The binder covers a hydrophobic surface on the β-sheet of the outer-membrane lipoprotein carrier protein from Gammaproteobacteria, together with nearby acidic residues and part of its C-terminal tail. It is a 68-residue minibinder that meets this target through two helices and the adjoining loops and strands. All structures and effects described here are predictions from a model, and none has been checked by experiment.

Target sequence: MFKAIIRALAAGLLLNAAPGLARSESDDVWALLASQSQARGSFVQELSDEDGELLERTRGRYAVLRPGFFRWEIQEPDQQLIVVSGTDLWHYDRDLAAATRRDTSQTNEFTPLELLAGDSDELREKFTTQVLGPGQVRLVPTFPQAGFASVDITWKDEAVVAMAVVDRSGQTIDLALTPDAAPAALTAGDFEFTPPPGVDVYEPSDY

Starting binder: MRRFFGRYSAKEVKFGGKRYYRIKKKRGKVSEEEKKILVRLIIDLFDLPNFFFYYLFFPKYYFLPIDD

The two are predicted to dock like this:
Amino acid sequence: MFKAIIRALAAGLLLNAAPGLARSESDDVWALLASQSQARGSFVQELSDEDGELLERTRGRYAVLRPGFFRWEIQEPDQQLIVVSGTDLWHYDRDLAAATRRDTSQTNEFTPLELLAGDSDELREKFTTQVLGPGQVRLVPTFPQAGFASVDITWKDEAVVAMAVVDRSGQTIDLALTPDAAPAALTAGDFEFTPPPGVDVYEPSDY
Amino acid sequence: MRRFFGRYSAKEVKFGGKRYYRIKKKRGKVSEEEKKILVRLIIDLFDLPNFFFYYLFFPKYYFLPIDD
């Protein structure tokens, strides 16, 4: 009898304690994003359709230097490179021998790029943050143009280690991020892209 | 694009409030004619909100708009 009453009170206490953890984890993720001027490592991505079937598994490397520098290098199964250097966005497809360049300063819509390498204070205003547990939050966009319904961010040891994206049609993207153990410092020069010889360069038409 | 139909998988999807065929080349080398078409699809995707999401998460997929 006495132990059952204590356990019932403890269970009620645990449910009521969750709000304090929720606020702390919400502040912690945005503080983490604001404090990370640079990051680099490897990734594994799994893309699944709305029925849960695996569509694609990719591997590669990433680098971020805030603000405005981002590198996403897909190495397997196909080689592609996405580089943002200030207002220049490059997409290089090795198998097509083609690269595209776009000036991002002329876009006035939110892009997923801002989630990865943007100003964290501005990003915080564009999302509601739901605490899922220690070291894990769900970001829900407050703007209707978002191509995704939510992003779950998991962090450990002061680094983002996972992202789980759900798009509005129910497809899921699971990212596992492995930060480099002793990363060399990054500079803007590490994000310069020069199309290799024989690569055709395309730019969007203004027509 | 009809002459490329048998060489590509296709699935109807919805991104950014619009409908597309999500296509991927099944096999074979990309010809110069195919390259021009695929690059145009890549460039046209850059005009959509959240275009980086599509490139980041759907490598080697292309999105052909469906007229409503």

Each variant is compared with its parent, the best design up to that point. Mutations are always in the binder.

## Position 52

What happens when Phe52, in the second helix, is mutated to Leu?

Predicted binding is improved, and this variant becomes the parent. Phe52 rests against target Ile82, whereas leucine meets target Leu89, Glu109 and Thr111 and forms a backbone hydrogen bond to Glu109. The smaller, still hydrophobic side chain may let the helix settle closer to this target loop.

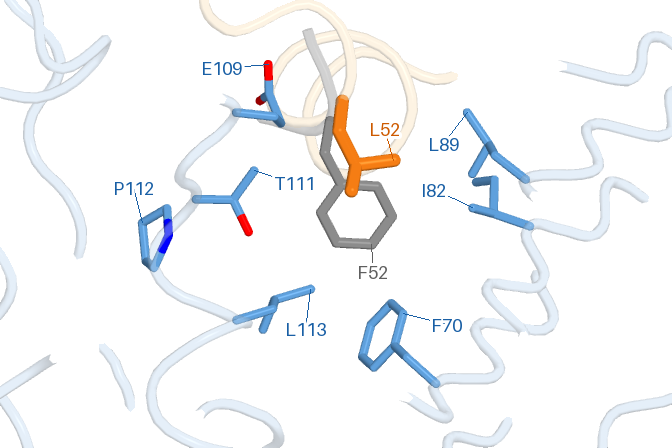
Phe52 (gray) to Leu (orange), with target residues in blue, including Ile82, Leu89, Glu109 and Thr111. Throughout, dashed lines are the polar contacts of just the one model drawn; some don't hold up in repeat predictions, and the text doesn't count them.

## Position 46

How does Phe46 to Leu, in the first helix, fare?

The variant is a poorer predicted binder, so Phe46 stays. The ring lies against target Leu89, Thr100 and Arg102, with a backbone hydrogen bond to Arg102. Leucine keeps only the packing against Arg102, suggesting that it is too small to span this patch.

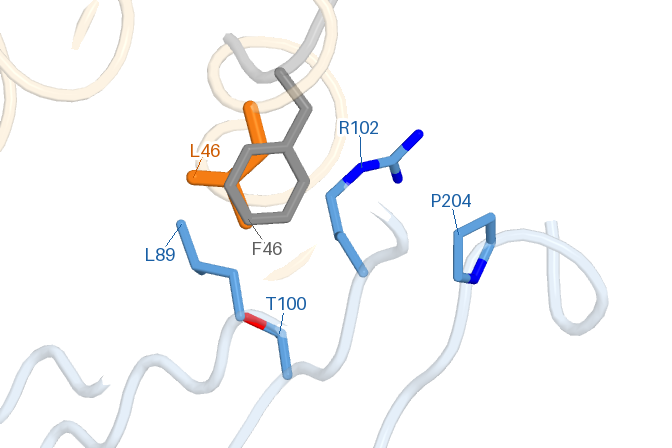
Phe46 to Leu, beside target Leu89, Thr100 and Arg102.

## Positions 28 and 53

What follows from Gly28 to Ala in a loop, with Phe53 to Leu in the second helix?

Predicted affinity falls, and neither is kept. Ala28 loses glycine's backbone hydrogen bond to target Asp95. Phe53 touches target Pro112, Phe148, Val165, Asp167 and Ile173, while leucine reaches just Pro112 and Gly147. Underfilling this largely hydrophobic site is a plausible cause, though either mutation could be responsible.

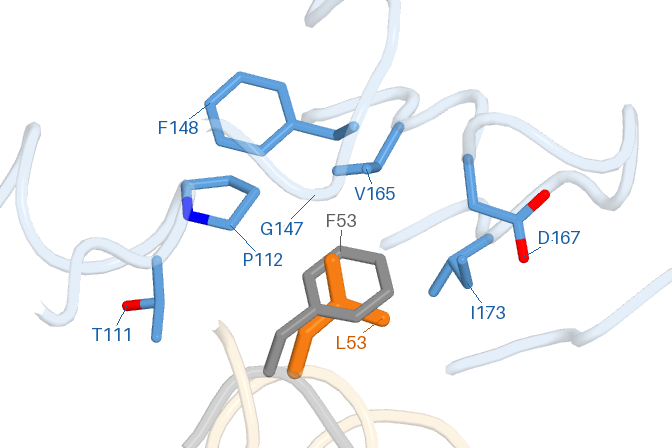
Phe53 to Leu, among target Pro112, Phe148, Val165 and Ile173.

## Positions 40 and 56

What do Arg40 to Lys and Leu56 to Ile, one in each helix, do together?

They are predicted to strengthen binding, and both are carried forward. Lys40 lies against target Tyr207, as arginine does. Ile56 retains leucine's contacts with target Phe70, Trp72, Ile82 and Leu113 but leaves Thr111. Elsewhere, binder Lys60 gains salt bridges to target Asp93 and Asp95, while binder Lys25 loses its bridge to Asp93. These modest exchanges do not clearly explain the gain.

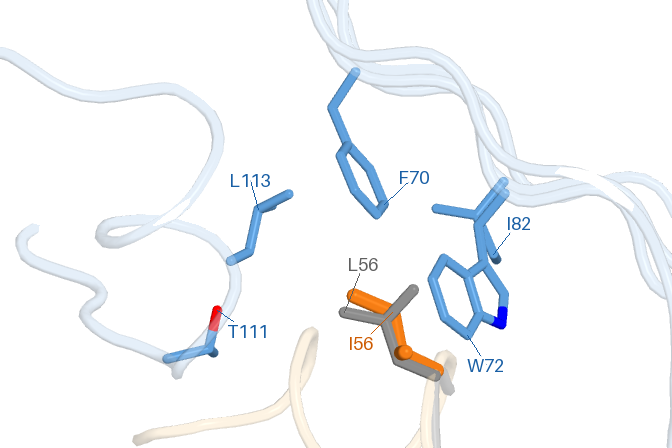
Leu56 to Ile, with target Phe70, Trp72, Ile82 and Leu113.

## Position 60

What is the effect of Lys60 to Asn, in the loop after the second helix?

Predicted binding is essentially unchanged, and the parent stays. The salt bridges to target Asp93 and Asp95 give way to a hydrogen bond with target Glu56. Binder Lys25 picks up bridges to target Asp78 and Asp93, which may compensate.

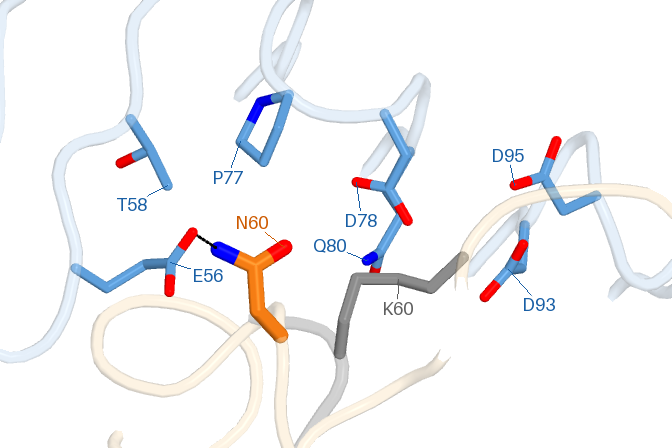
Lys60 to Asn, near target Glu56, Asp78, Asp93 and Asp95.

## Positions 42 and 60

What if Lys60 to Asn comes with Ile42 to Arg in the first helix?

Predicted affinity stays about level, and the pair is not adopted. Arg42 replaces isoleucine's packing against target His91 and Thr100 with a hydrogen bond to His91. Asn60 trades the lysine's salt bridges for hydrogen bonds to target Glu56 and Gln80. The new polar contacts may roughly offset those lost.

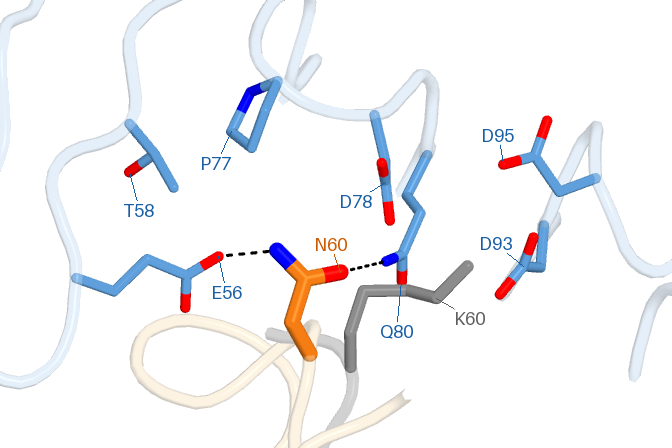
Lys60 to Asn, with target Glu56, Gln80, Asp93 and Asp95.

## Position 42

How does the first helix respond to Ile42 to Gly alone?

There is no appreciable change in predicted binding, so Ile42 remains. Glycine has no side chain to rest on target His91 and Thr100, and it makes no lasting contact. That packing apparently contributes little.

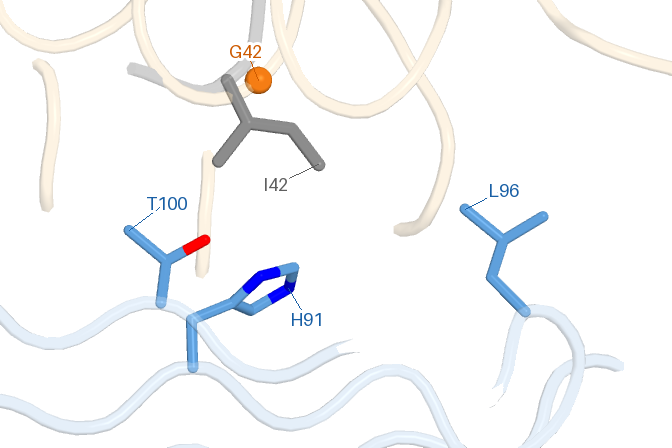
Ile42 to Gly, beside target His91, Leu96 and Thr100.

## Positions 46 and 59

What results from Phe46 to Arg in the first helix, plus Pro59 to Tyr in a loop?

This is a far poorer predicted binder and is discarded. Arg46 only grazes target Arg102 and loses Leu89. Tyr59 keeps proline's contact with target Ile74 and adds Thr58, Gln80 and a hydrogen bond to Asp78. Swapping a ring for a positive charge beside Arg102 is probably costly, consistent with the earlier leucine result, but losing proline's rigidity could also matter.

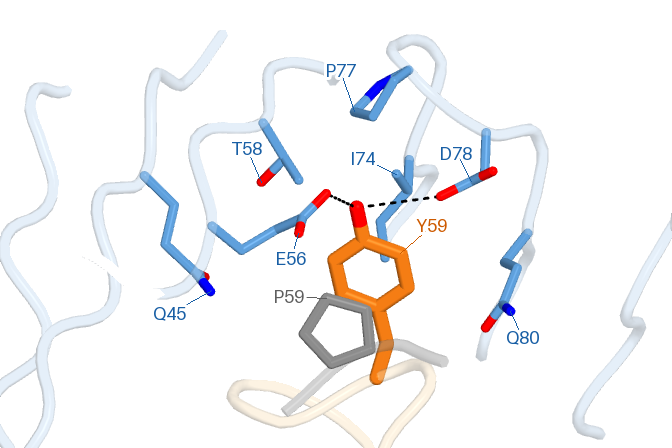
Pro59 to Tyr, among target Thr58, Ile74, Asp78 and Gln80.

## Positions 48 and 58

How do Leu48 to Ala and Phe58 to Tyr, in the loops flanking the second helix, fare?

Predicted affinity rises, making this the new parent. Position 48 scarcely reaches target Glu109 with either side chain. Tyr58 preserves the ring's contacts with target Leu47 and Gln171 and adds a hydrogen bond to Asp167. Its hydroxyl is the likelier source of the gain, although neither mutation is tested alone.

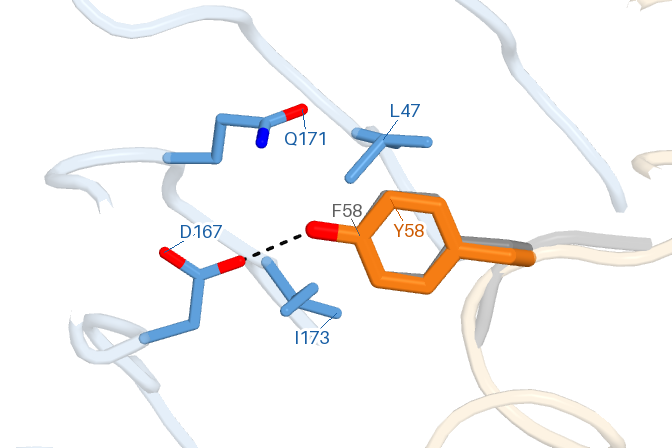
Phe58 to Tyr, with target Leu47, Asp167 and Gln171.

## Positions 22 and 30

What happens with Arg22 to Gln in the second strand and Val30 to Ile in a loop?

Predicted binding is reduced, and both are dropped. Gln22 still hydrogen-bonds to target Gln171, and Ile30 still touches target Leu96, so the local contacts offer no explanation. Farther away, binder Phe46 exchanges target Thr104 and Thr107 for Thr100.

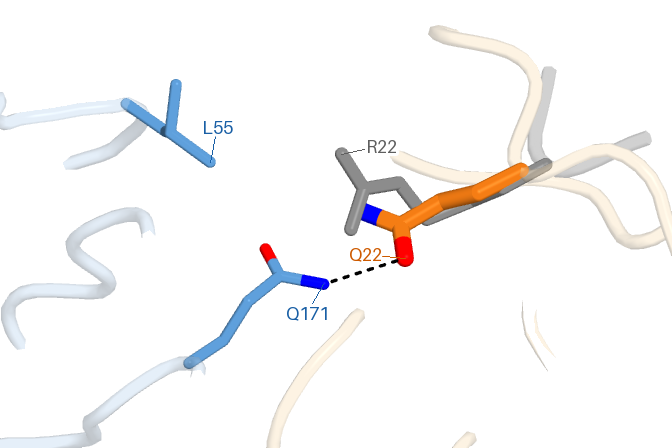
Arg22 to Gln, near target Leu55 and Gln171.

## Positions 57 and 58

What comes of Phe57 to Leu and Tyr58 to Thr, where the second helix ends?

Predicted affinity falls sharply, and the parent is retained. Phe57 nestles against target Pro112, Leu113, Ile173 and Leu175, but leucine merely brushes Leu47. Thr58 hydrogen-bonds to target Gln80, abandoning Leu47, Asp167 and Gln171. The whole binder shifts and loses salt bridges to target Glu50 and Glu56, suggesting that one or both rings hold it in place.

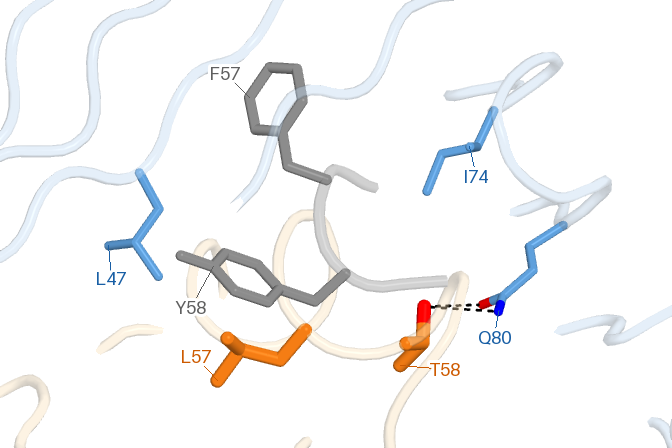
Phe57 to Leu and Tyr58 to Thr, with the old binder laid onto the new pose, near target Leu47, Ile74 and Gln80.

## Position 57

What does Phe57 to Met do on its own?

It is predicted to weaken binding and is not kept. Of the ring's hydrophobic partners, methionine retains only target Ile173, and the backbone hydrogen bond to target Gln45 disappears. Hydrophobicity alone seems insufficient here, and the site probably needs the ring's breadth.

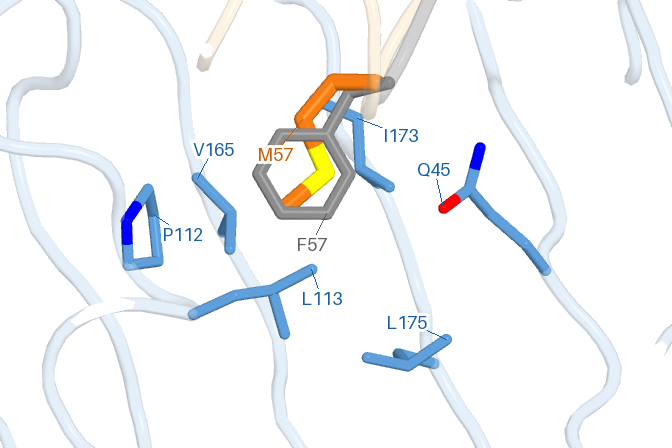
Phe57 to Met, among target Gln45, Pro112, Leu113, Ile173 and Leu175.

## Positions 55 and 62

What is the result of Tyr55 to Asn in the second helix, with Tyr62 to Gln in the third strand?

Predicted binding is greatly reduced, so both tyrosines stay. Asn55 keeps target His91 but loses Ile82, Leu89 and the backbone hydrogen bond to Gln80. Tyr62 only skims target Asp93 and Leu96, and glutamine makes no stable contact. Lost hydrophobic coverage at position 55 is therefore the more likely cause, though it is not isolated.

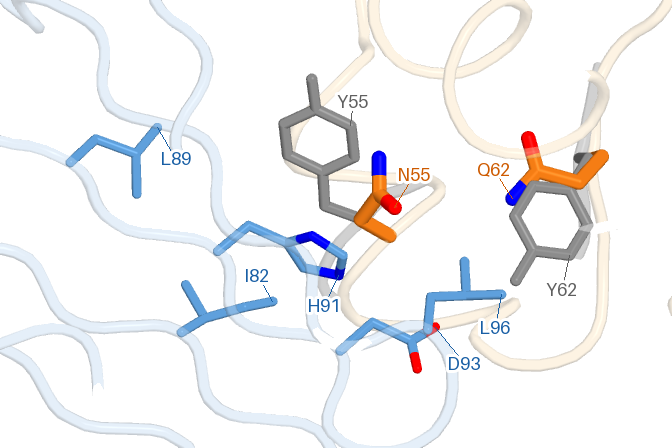
Tyr55 to Asn and Tyr62 to Gln, with target Ile82, Leu89, His91, Asp93 and Leu96.

## Positions 27 and 50

How do the loop mutations Arg27 to Asp and Asn50 to Glu affect the design?

They yield a poorer predicted binder and are set aside. Neither residue at position 27 engages the target steadily. Glu50 still touches target Gly147 but loses asparagine's hydrogen bonds to the Gln145 and Gly147 backbone, and its own backbone bond to Glu109. Those losses, or added negative charge near an acidic surface, could account for the result.

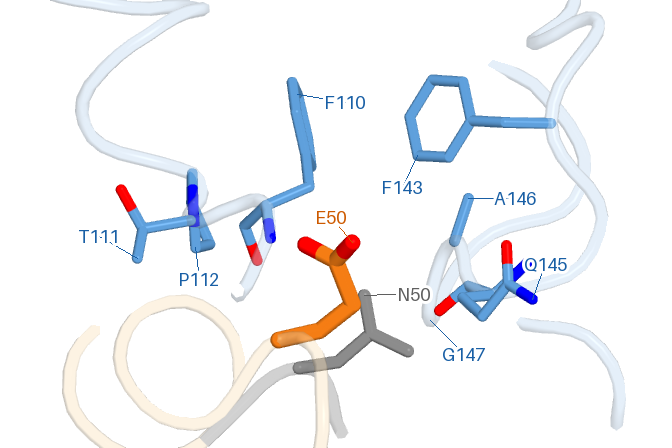
Asn50 to Glu, beside target Gln145, Ala146 and Gly147.

## Positions 50 and 60

What about Asn50 to Ser and Lys60 to Tyr, on either side of the second helix?

Predicted affinity falls, leaving the parent in place. Serine preserves asparagine's hydrogen bonds but not its packing against target Gly147. Tyr60 gives up the salt bridges and lies against target Glu56, Thr58 and Pro77. Since Asn60 loses the same bridges without penalty, tyrosine's bulk or serine's reduced packing is a more plausible cause.

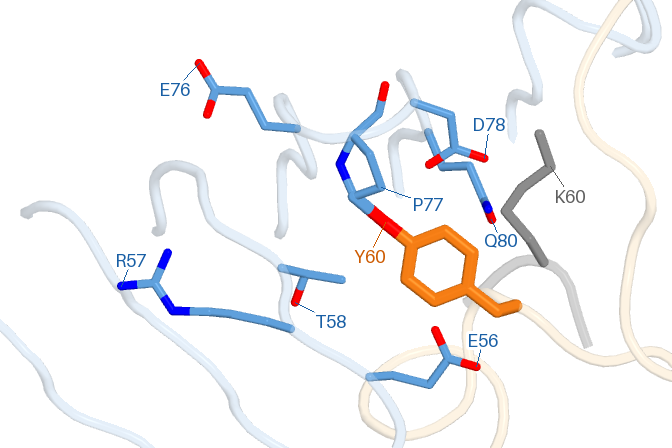
Lys60 to Tyr, near target Glu56, Thr58 and Pro77.

## The resulting design and what the target favors

The best design combines Phe52 to Leu, Arg40 to Lys, Leu56 to Ile, Leu48 to Ala and Phe58 to Tyr. It is a far better predicted binder than the start, with a confidently modelled interface.

Final binder: MRRFFGRYSAKEVKFGGKRYYRIKKKRGKVSEEEKKILVKLIIDLFDAPNFLFYYIFYPKYYFLPIDD

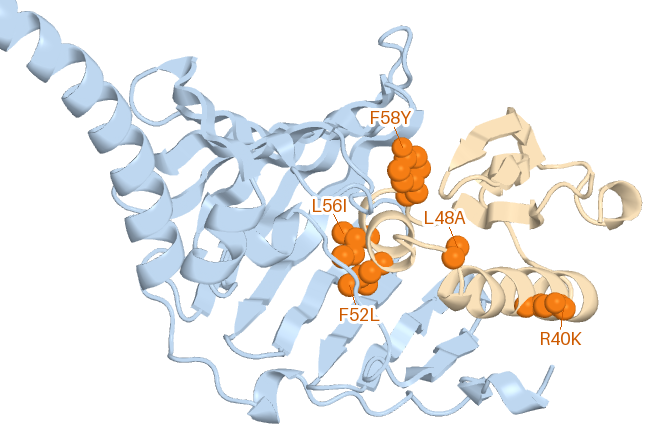
The final complex, with the target pale blue, the binder pale orange and side chains that differ from the start as orange spheres.

The predictions favor an interface centered on the binder's second helix, with aliphatic and aromatic residues in distinct places. Leucine suits position 52, and isoleucine at 56 fits against target Phe70 and Trp72. Phenylalanine is favored at 57, against target Leu113, Ile173 and Leu175, and at 46 in the first helix, beside target Arg102. Paired mutations give less direct support for rings at 53 and 55, a tyrosine at 58 that bonds to target Asp167, and a neutral hydrogen-bonding residue such as asparagine at 50.

Binder position 42 is tolerant, and 60 accepts asparagine as readily as lysine. The predictions argue against replacing the rings at 46 and 57, and probably against shrinking those at 53, 55 and 58 or making 27 and 50 acidic together.